Engineer: The binder covers a patch of strands and loops on PqqD, the pyrroloquinoline quinone biosynthesis peptide chaperone from Beijerinckiaceae, where hydrophobic side chains lie among charged ones.

The target sequence is MTEDDFTGEARPYLLRGVRLKHDQVRKCWVLLAPERFLRLNGISVDILQRCDGAAPLARIVDELTQKYQADRAVVERDVRALLAGLYDKRMLGL

The starting minibinder, 76 residues long, is GDEEAIIKFFEAYDKDDEVTNRELYNIVKEAKEKGQSASYFLSEVIANDPEFFRLKKEAFEKKGLDFDELLKLIKQ

A model of the two together, with the target as the first chain:
Amino acid sequence: MTEDDFTGEARPYLLRGVRLKHDQVRKCWVLLAPERFLRLNGISVDILQRCDGAAPLARIVDELTQKYQADRAVVERDVRALLAGLYDKRMLGL
Amino acid sequence: GDEEAIIKFFEAYDKDDEVTNRELYNIVKEAKEKGQSASYFLSEVIANDPEFFRLKKEAFEKKGLDFDELLKLIKQ
């Protein structure tokens, strides 16, 4: 991706075949993909629901910082870690 | 967001739990052997999303896993 602007200007989205879904039997959220799926915690769901290909990463971090009344640097670090992991697994695009 | 939500954000972020297709196959098989529901939502997604069906079948076959057996197990 691009240099330092990568994190602020990126507009993350779920790749083709990747779906966010609620498992009504087990009462949890999952991220379904062809090769695997993830059982998600509530914070990850909140992040991924904002990954619509339209919202810049900076805005996602700002909104989560405000919602959780948390340290922006901590929120950004944690959001970036989740997205980088999914990017490496070919489940998320930037 | 309240103070308790902030605390949960830090603690809950630790990690998500990855389930590979091999693990999924084993989970479904064990649930069936115990007379438990394997995965209702998965059978619904597979039945109603032809693209997901095709991609998941290809992924299973690449790992040498029996996709037809999976389908039988989750329909019950």

Analyst: Every structure and outcome here is a prediction from a modelled interface, not a measurement. Each step is compared with the reference, the best design so far.

Engineer: What does Y13->L/F52->Y do to the binder?

Analyst: It far outperforms the start in silico and becomes the reference. In helix 1, Y13 has no stable contact, whereas leucine meets target L38 and R39. In helix 4, Y52 keeps target L32 and A33 and adds target G17. The binder shifts, engaging its F10 and Y40 and releasing its F41. This step alone cannot divide the credit.

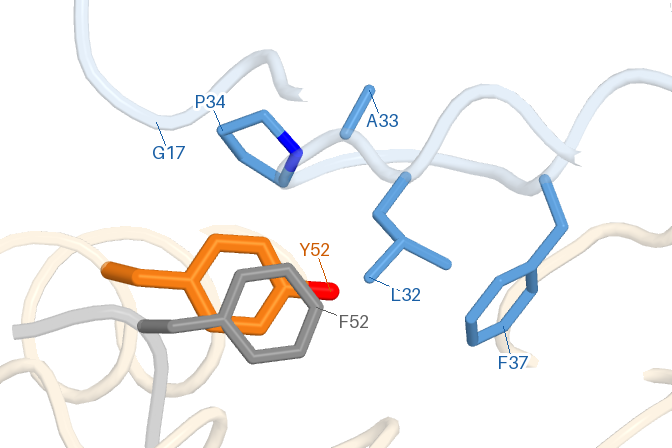
F52->Y near target G17, L32, A33, P34 and F37, with the old side chain gray, the new orange and the target blue. Each close-up shows one of several predicted models, with close polar atoms joined by dashes; the text follows the consensus of the predictions, so the two can differ.

Engineer: And V19->A, in the binder's strand?

Analyst: The modelled interaction gets much weaker. V19 pairs its backbone with target F37 and rests against that residue. With alanine, the binder has no reliable placement, suggesting that a methyl group is too small to support the pairing.

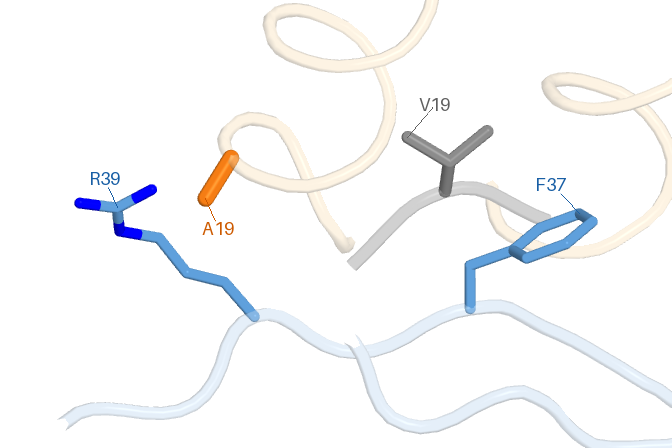
V19->A overlaid on the reference pose, near target F37 and R39.

Engineer: What about D14->W in helix 1?

Analyst: It is expected to hurt badly. D14 forms a salt bridge with target R39, while tryptophan lies against target F37 and R39. The pose moves, and binder F9 and F10 lose contacts. Both the lost charge and the added bulk may contribute.

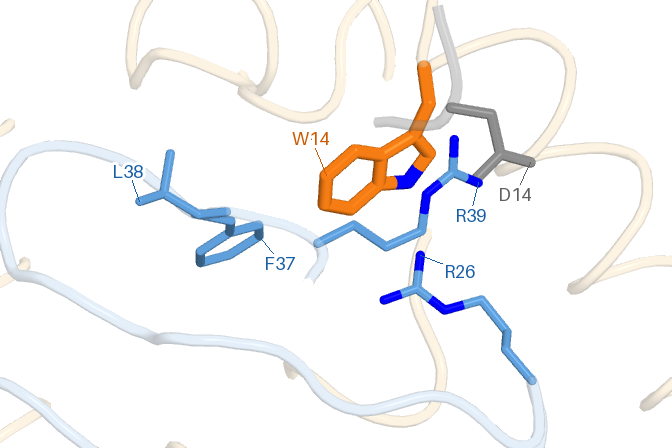
D14->W beside target R26, F37, L38 and R39.

Engineer: How does V19->I fare?

Analyst: It underperforms in silico. The backbone bond and packing with target F37 persist, but binder L13 loses target L38, and binder K56 loses target F37. The extra carbon may disturb a close fit.

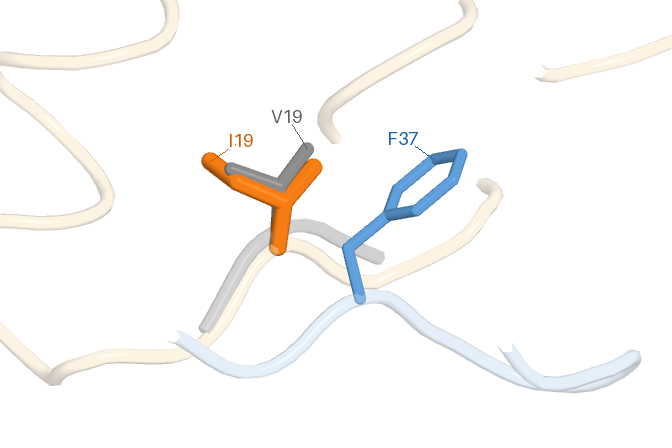
V19->I beside target F37.

Engineer: What follows from D17->G, in the loop before the strand?

Analyst: It is predicted to improve binding and is carried forward. Either residue makes a backbone hydrogen bond with target R39. Binder L13 gains target V30 and binder D49 settles against target R19, although binder E18 loses packing. Glycine's flexibility may let its neighbours seat better.

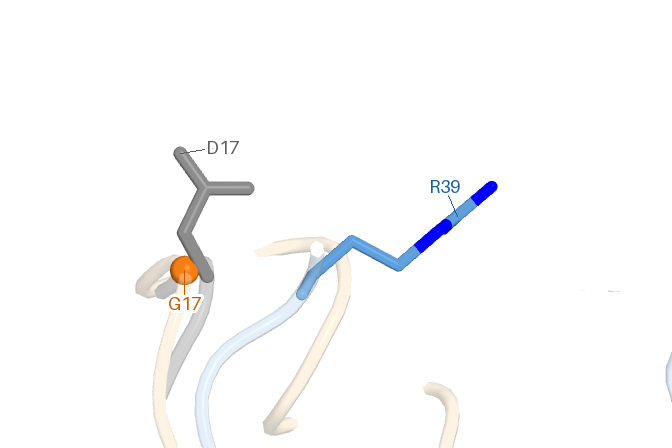
D17->G beside target R39.

Engineer: And the reversal L13->Y?

Analyst: That is predicted to be very damaging. Leucine nestles among target V30, F37, L38 and R39, while tyrosine holds none of them steadily. This isolates position 13 as important, and suggests that tyrosine's polar tip suits the site poorly.

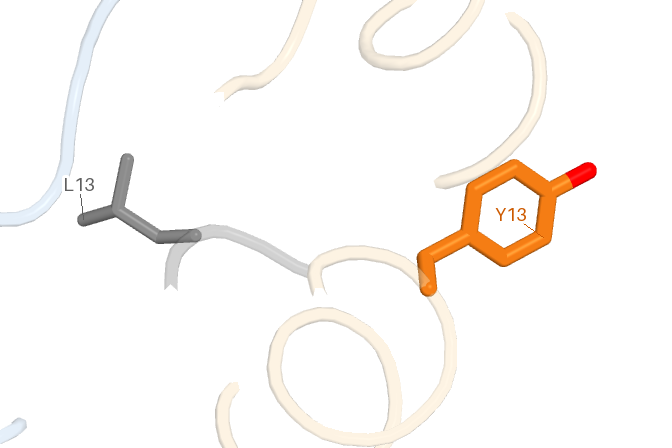
L13->Y, with the earlier binder overlaid on the new pose.

Engineer: What does N21->Q do in helix 2?

Analyst: It is predicted to impair binding severely. N21 hydrogen-bonds to the backbone of target P34 and E35, and the glutamine variant finds no convincing position. An extra methylene probably carries the amide past its partners.

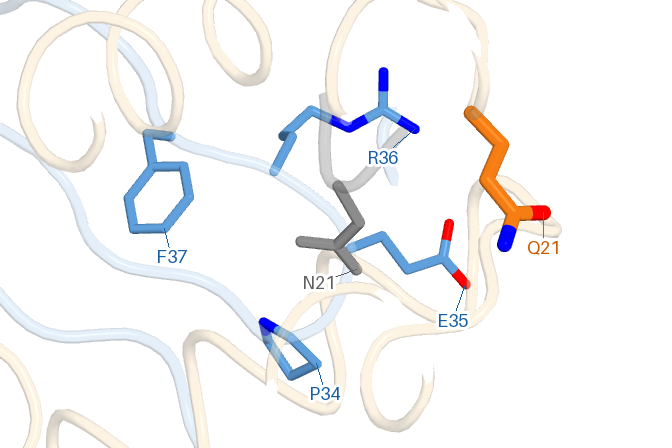
N21->Q overlaid on the reference pose, near target P34, E35, R36 and F37.

Engineer: How about V19->W?

Analyst: It underperforms by a wide margin in silico. Tryptophan keeps the pairing with target F37 and reaches target R39, but binder F9, F10 and L13 lose target F37, D23 and V30, respectively. Taken with alanine and isoleucine, this points to a space sized for valine.

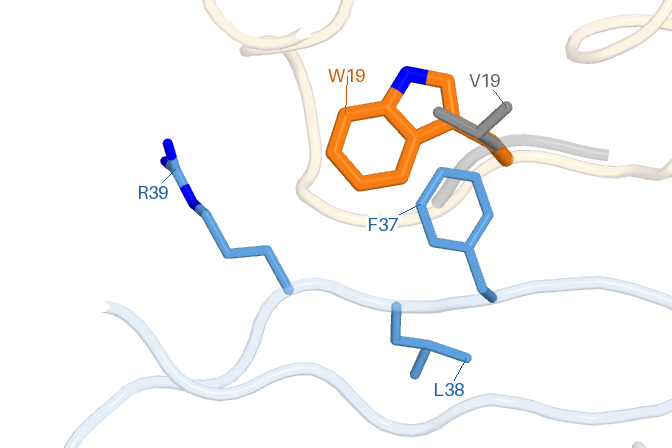
V19->W beside target F37, L38 and R39.

Engineer: And N21->R?

Analyst: The modelled interaction gets far weaker. Where asparagine holds the backbone of target P34 and E35, arginine leaves the binder's placement uncertain. Like glutamine, it can donate hydrogen bonds but is probably too long.

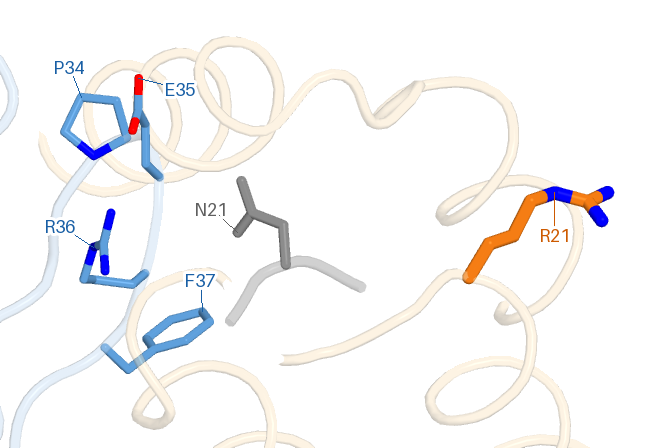
N21->R overlaid on the reference pose, near target P34, E35, R36 and F37.

Engineer: What happens with E51->Q in helix 4?

Analyst: It is predicted to be tolerated, and the reference stays. Glutamine still lies against target R16 but lacks glutamate's salt bridge, so that charge pair seems to add little.

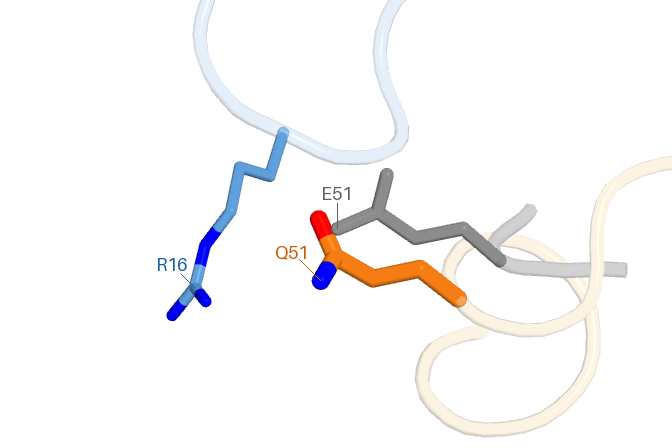
E51->Q beside target R16.

Engineer: What about V19->I/Y52->F?

Analyst: The pair is expected to hurt. Both positions keep their partners, but binder S43 and E44 lose polar links to target K21, and binder N21 loses a hydrogen bond to target E35. Since V19->I also underperforms alone, the role of the Y52 hydroxyl remains unresolved.

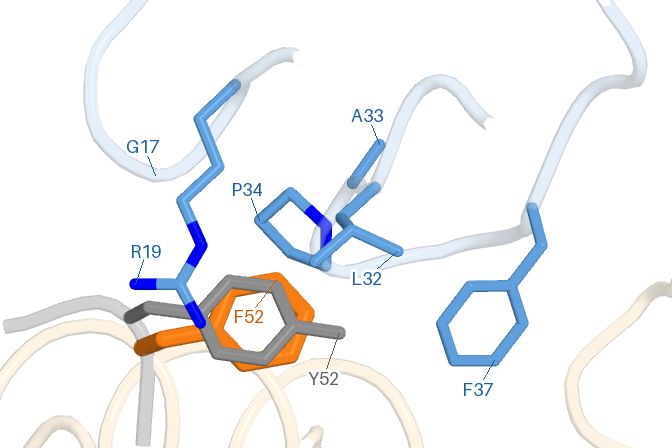
Y52->F near target G17, R19, L32, A33, P34 and F37.

Engineer: How does E44->Y fare in helix 3?

Analyst: It is predicted to be advantageous and joins the reference. Glutamate forms a salt bridge with target K21 and touches target F37, but sits near the like charge of target D23. Tyrosine hydrogen-bonds to that aspartate and spreads over target K21, V30, L32 and F37. Relieved repulsion and broader packing plausibly outweigh the lost bridge.

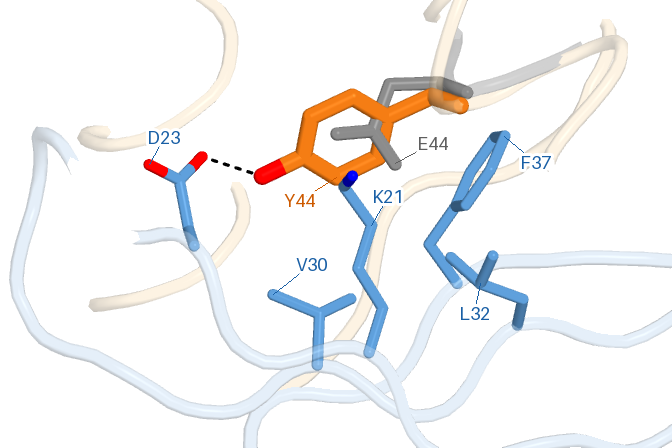
E44->Y among target K21, D23, V30, L32 and F37.

Engineer: And I6->Y in helix 1?

Analyst: The modelled interaction is about as strong as before, so I6 stays. Either side chain leans on target R26. Binder F10 gains target D23, without evident benefit.

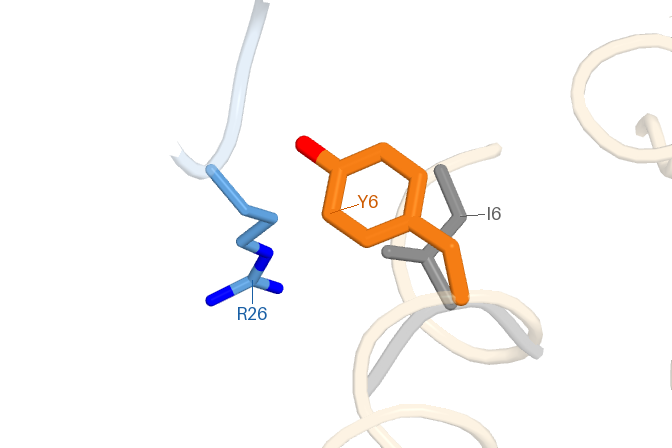
I6->Y beside target R26.

Engineer: What does Y52->F/L55->E do?

Analyst: It is predicted to impair binding greatly. In the reference, Y52 covers target G17, R19, L32 and A33, and L55 meets target R16 and P34. The variant cannot be placed reliably. A charge beside that proline may be costly, but neither substitution is isolated.

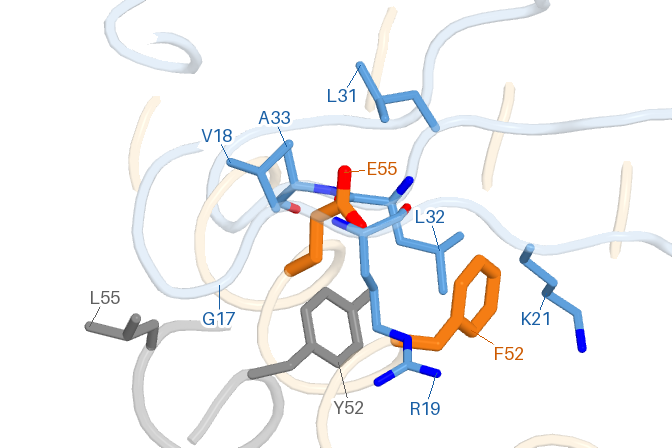
Y52->F/L55->E overlaid on the reference pose, with target residues including G17, R19, L32 and A33.

Engineer: How about F9->W in helix 1?

Analyst: This substitution underperforms in silico. Both rings touch target F37, but binder I6, F10 and L13 lose target R26, C28 and V30, respectively. New contacts elsewhere, including a salt bridge from binder D14 to target R26, do not compensate. The larger ring may nudge the helix.

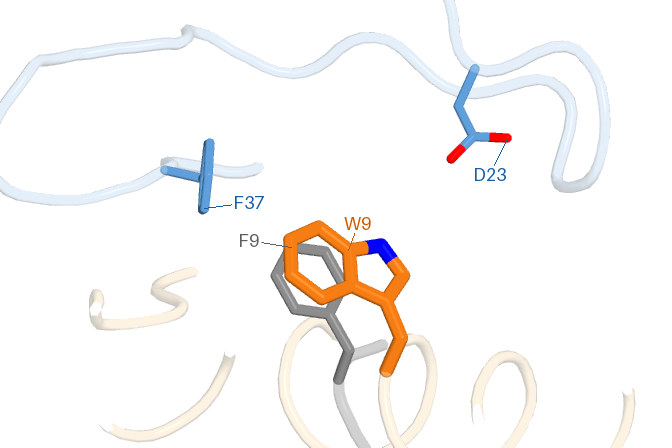
F9->W beside target D23 and F37.

Engineer: And L13->F?

Analyst: It is predicted to be tolerated, and leucine is retained. Phenylalanine keeps target V30, F37, L38 and R39, though binder D14 loses its bridge to that arginine. A ring evidently fits, which implicates the hydroxyl in tyrosine's result.

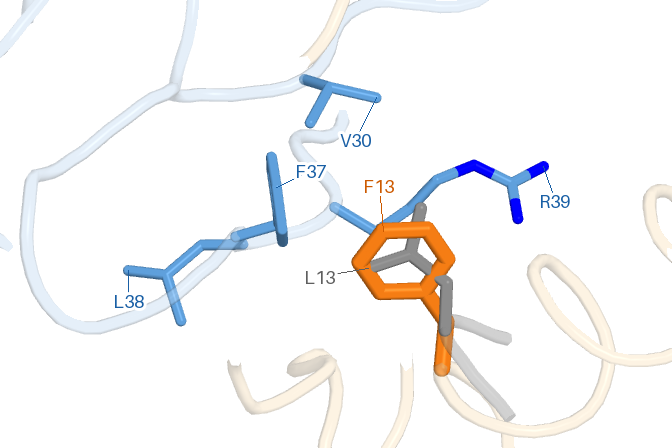
L13->F among target V30, F37, L38 and R39.

Engineer: Which design comes out best overall?

Analyst: The one carrying Y13->L/D17->G/E44->Y/F52->Y, which far outperforms the start in silico. Its sequence is GDEEAIIKFFEALDKDGEVTNRELYNIVKEAKEKGQSASYFLSYVIANDPEYFRLKKEAFEKKGLDFDELLKLIKQ

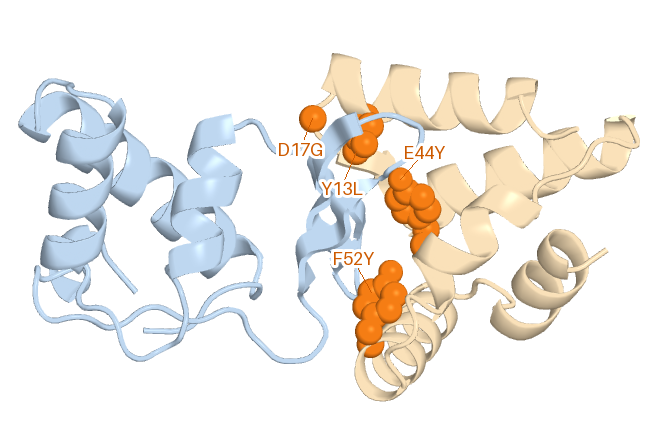
The whole final complex, with the target pale blue, the binder pale orange and side chains that differ from the start as orange spheres.

Engineer: So what does this target want from a binder?

Analyst: The predictions favor backbone pairing with target F37 and R39, surrounded by closely fitted hydrophobic packing. On the binder, that means glycine at 17, valine at 19, and a short asparagine at 21 to meet the target's loop backbone. Position 13 suits nonpolar leucine or phenylalanine, and 44 suits a tyrosine that both packs and hydrogen-bonds to target D23. Binder Y52 and L55 are worth keeping together, though their separate contributions are unknown. Position 6 accepts tyrosine, and 51 can do without its charge.

They disfavor tyrosine at 13, tryptophan at 9 or 14, smaller or larger residues at 19, longer ones at 21, and an acid at 44 facing target D23.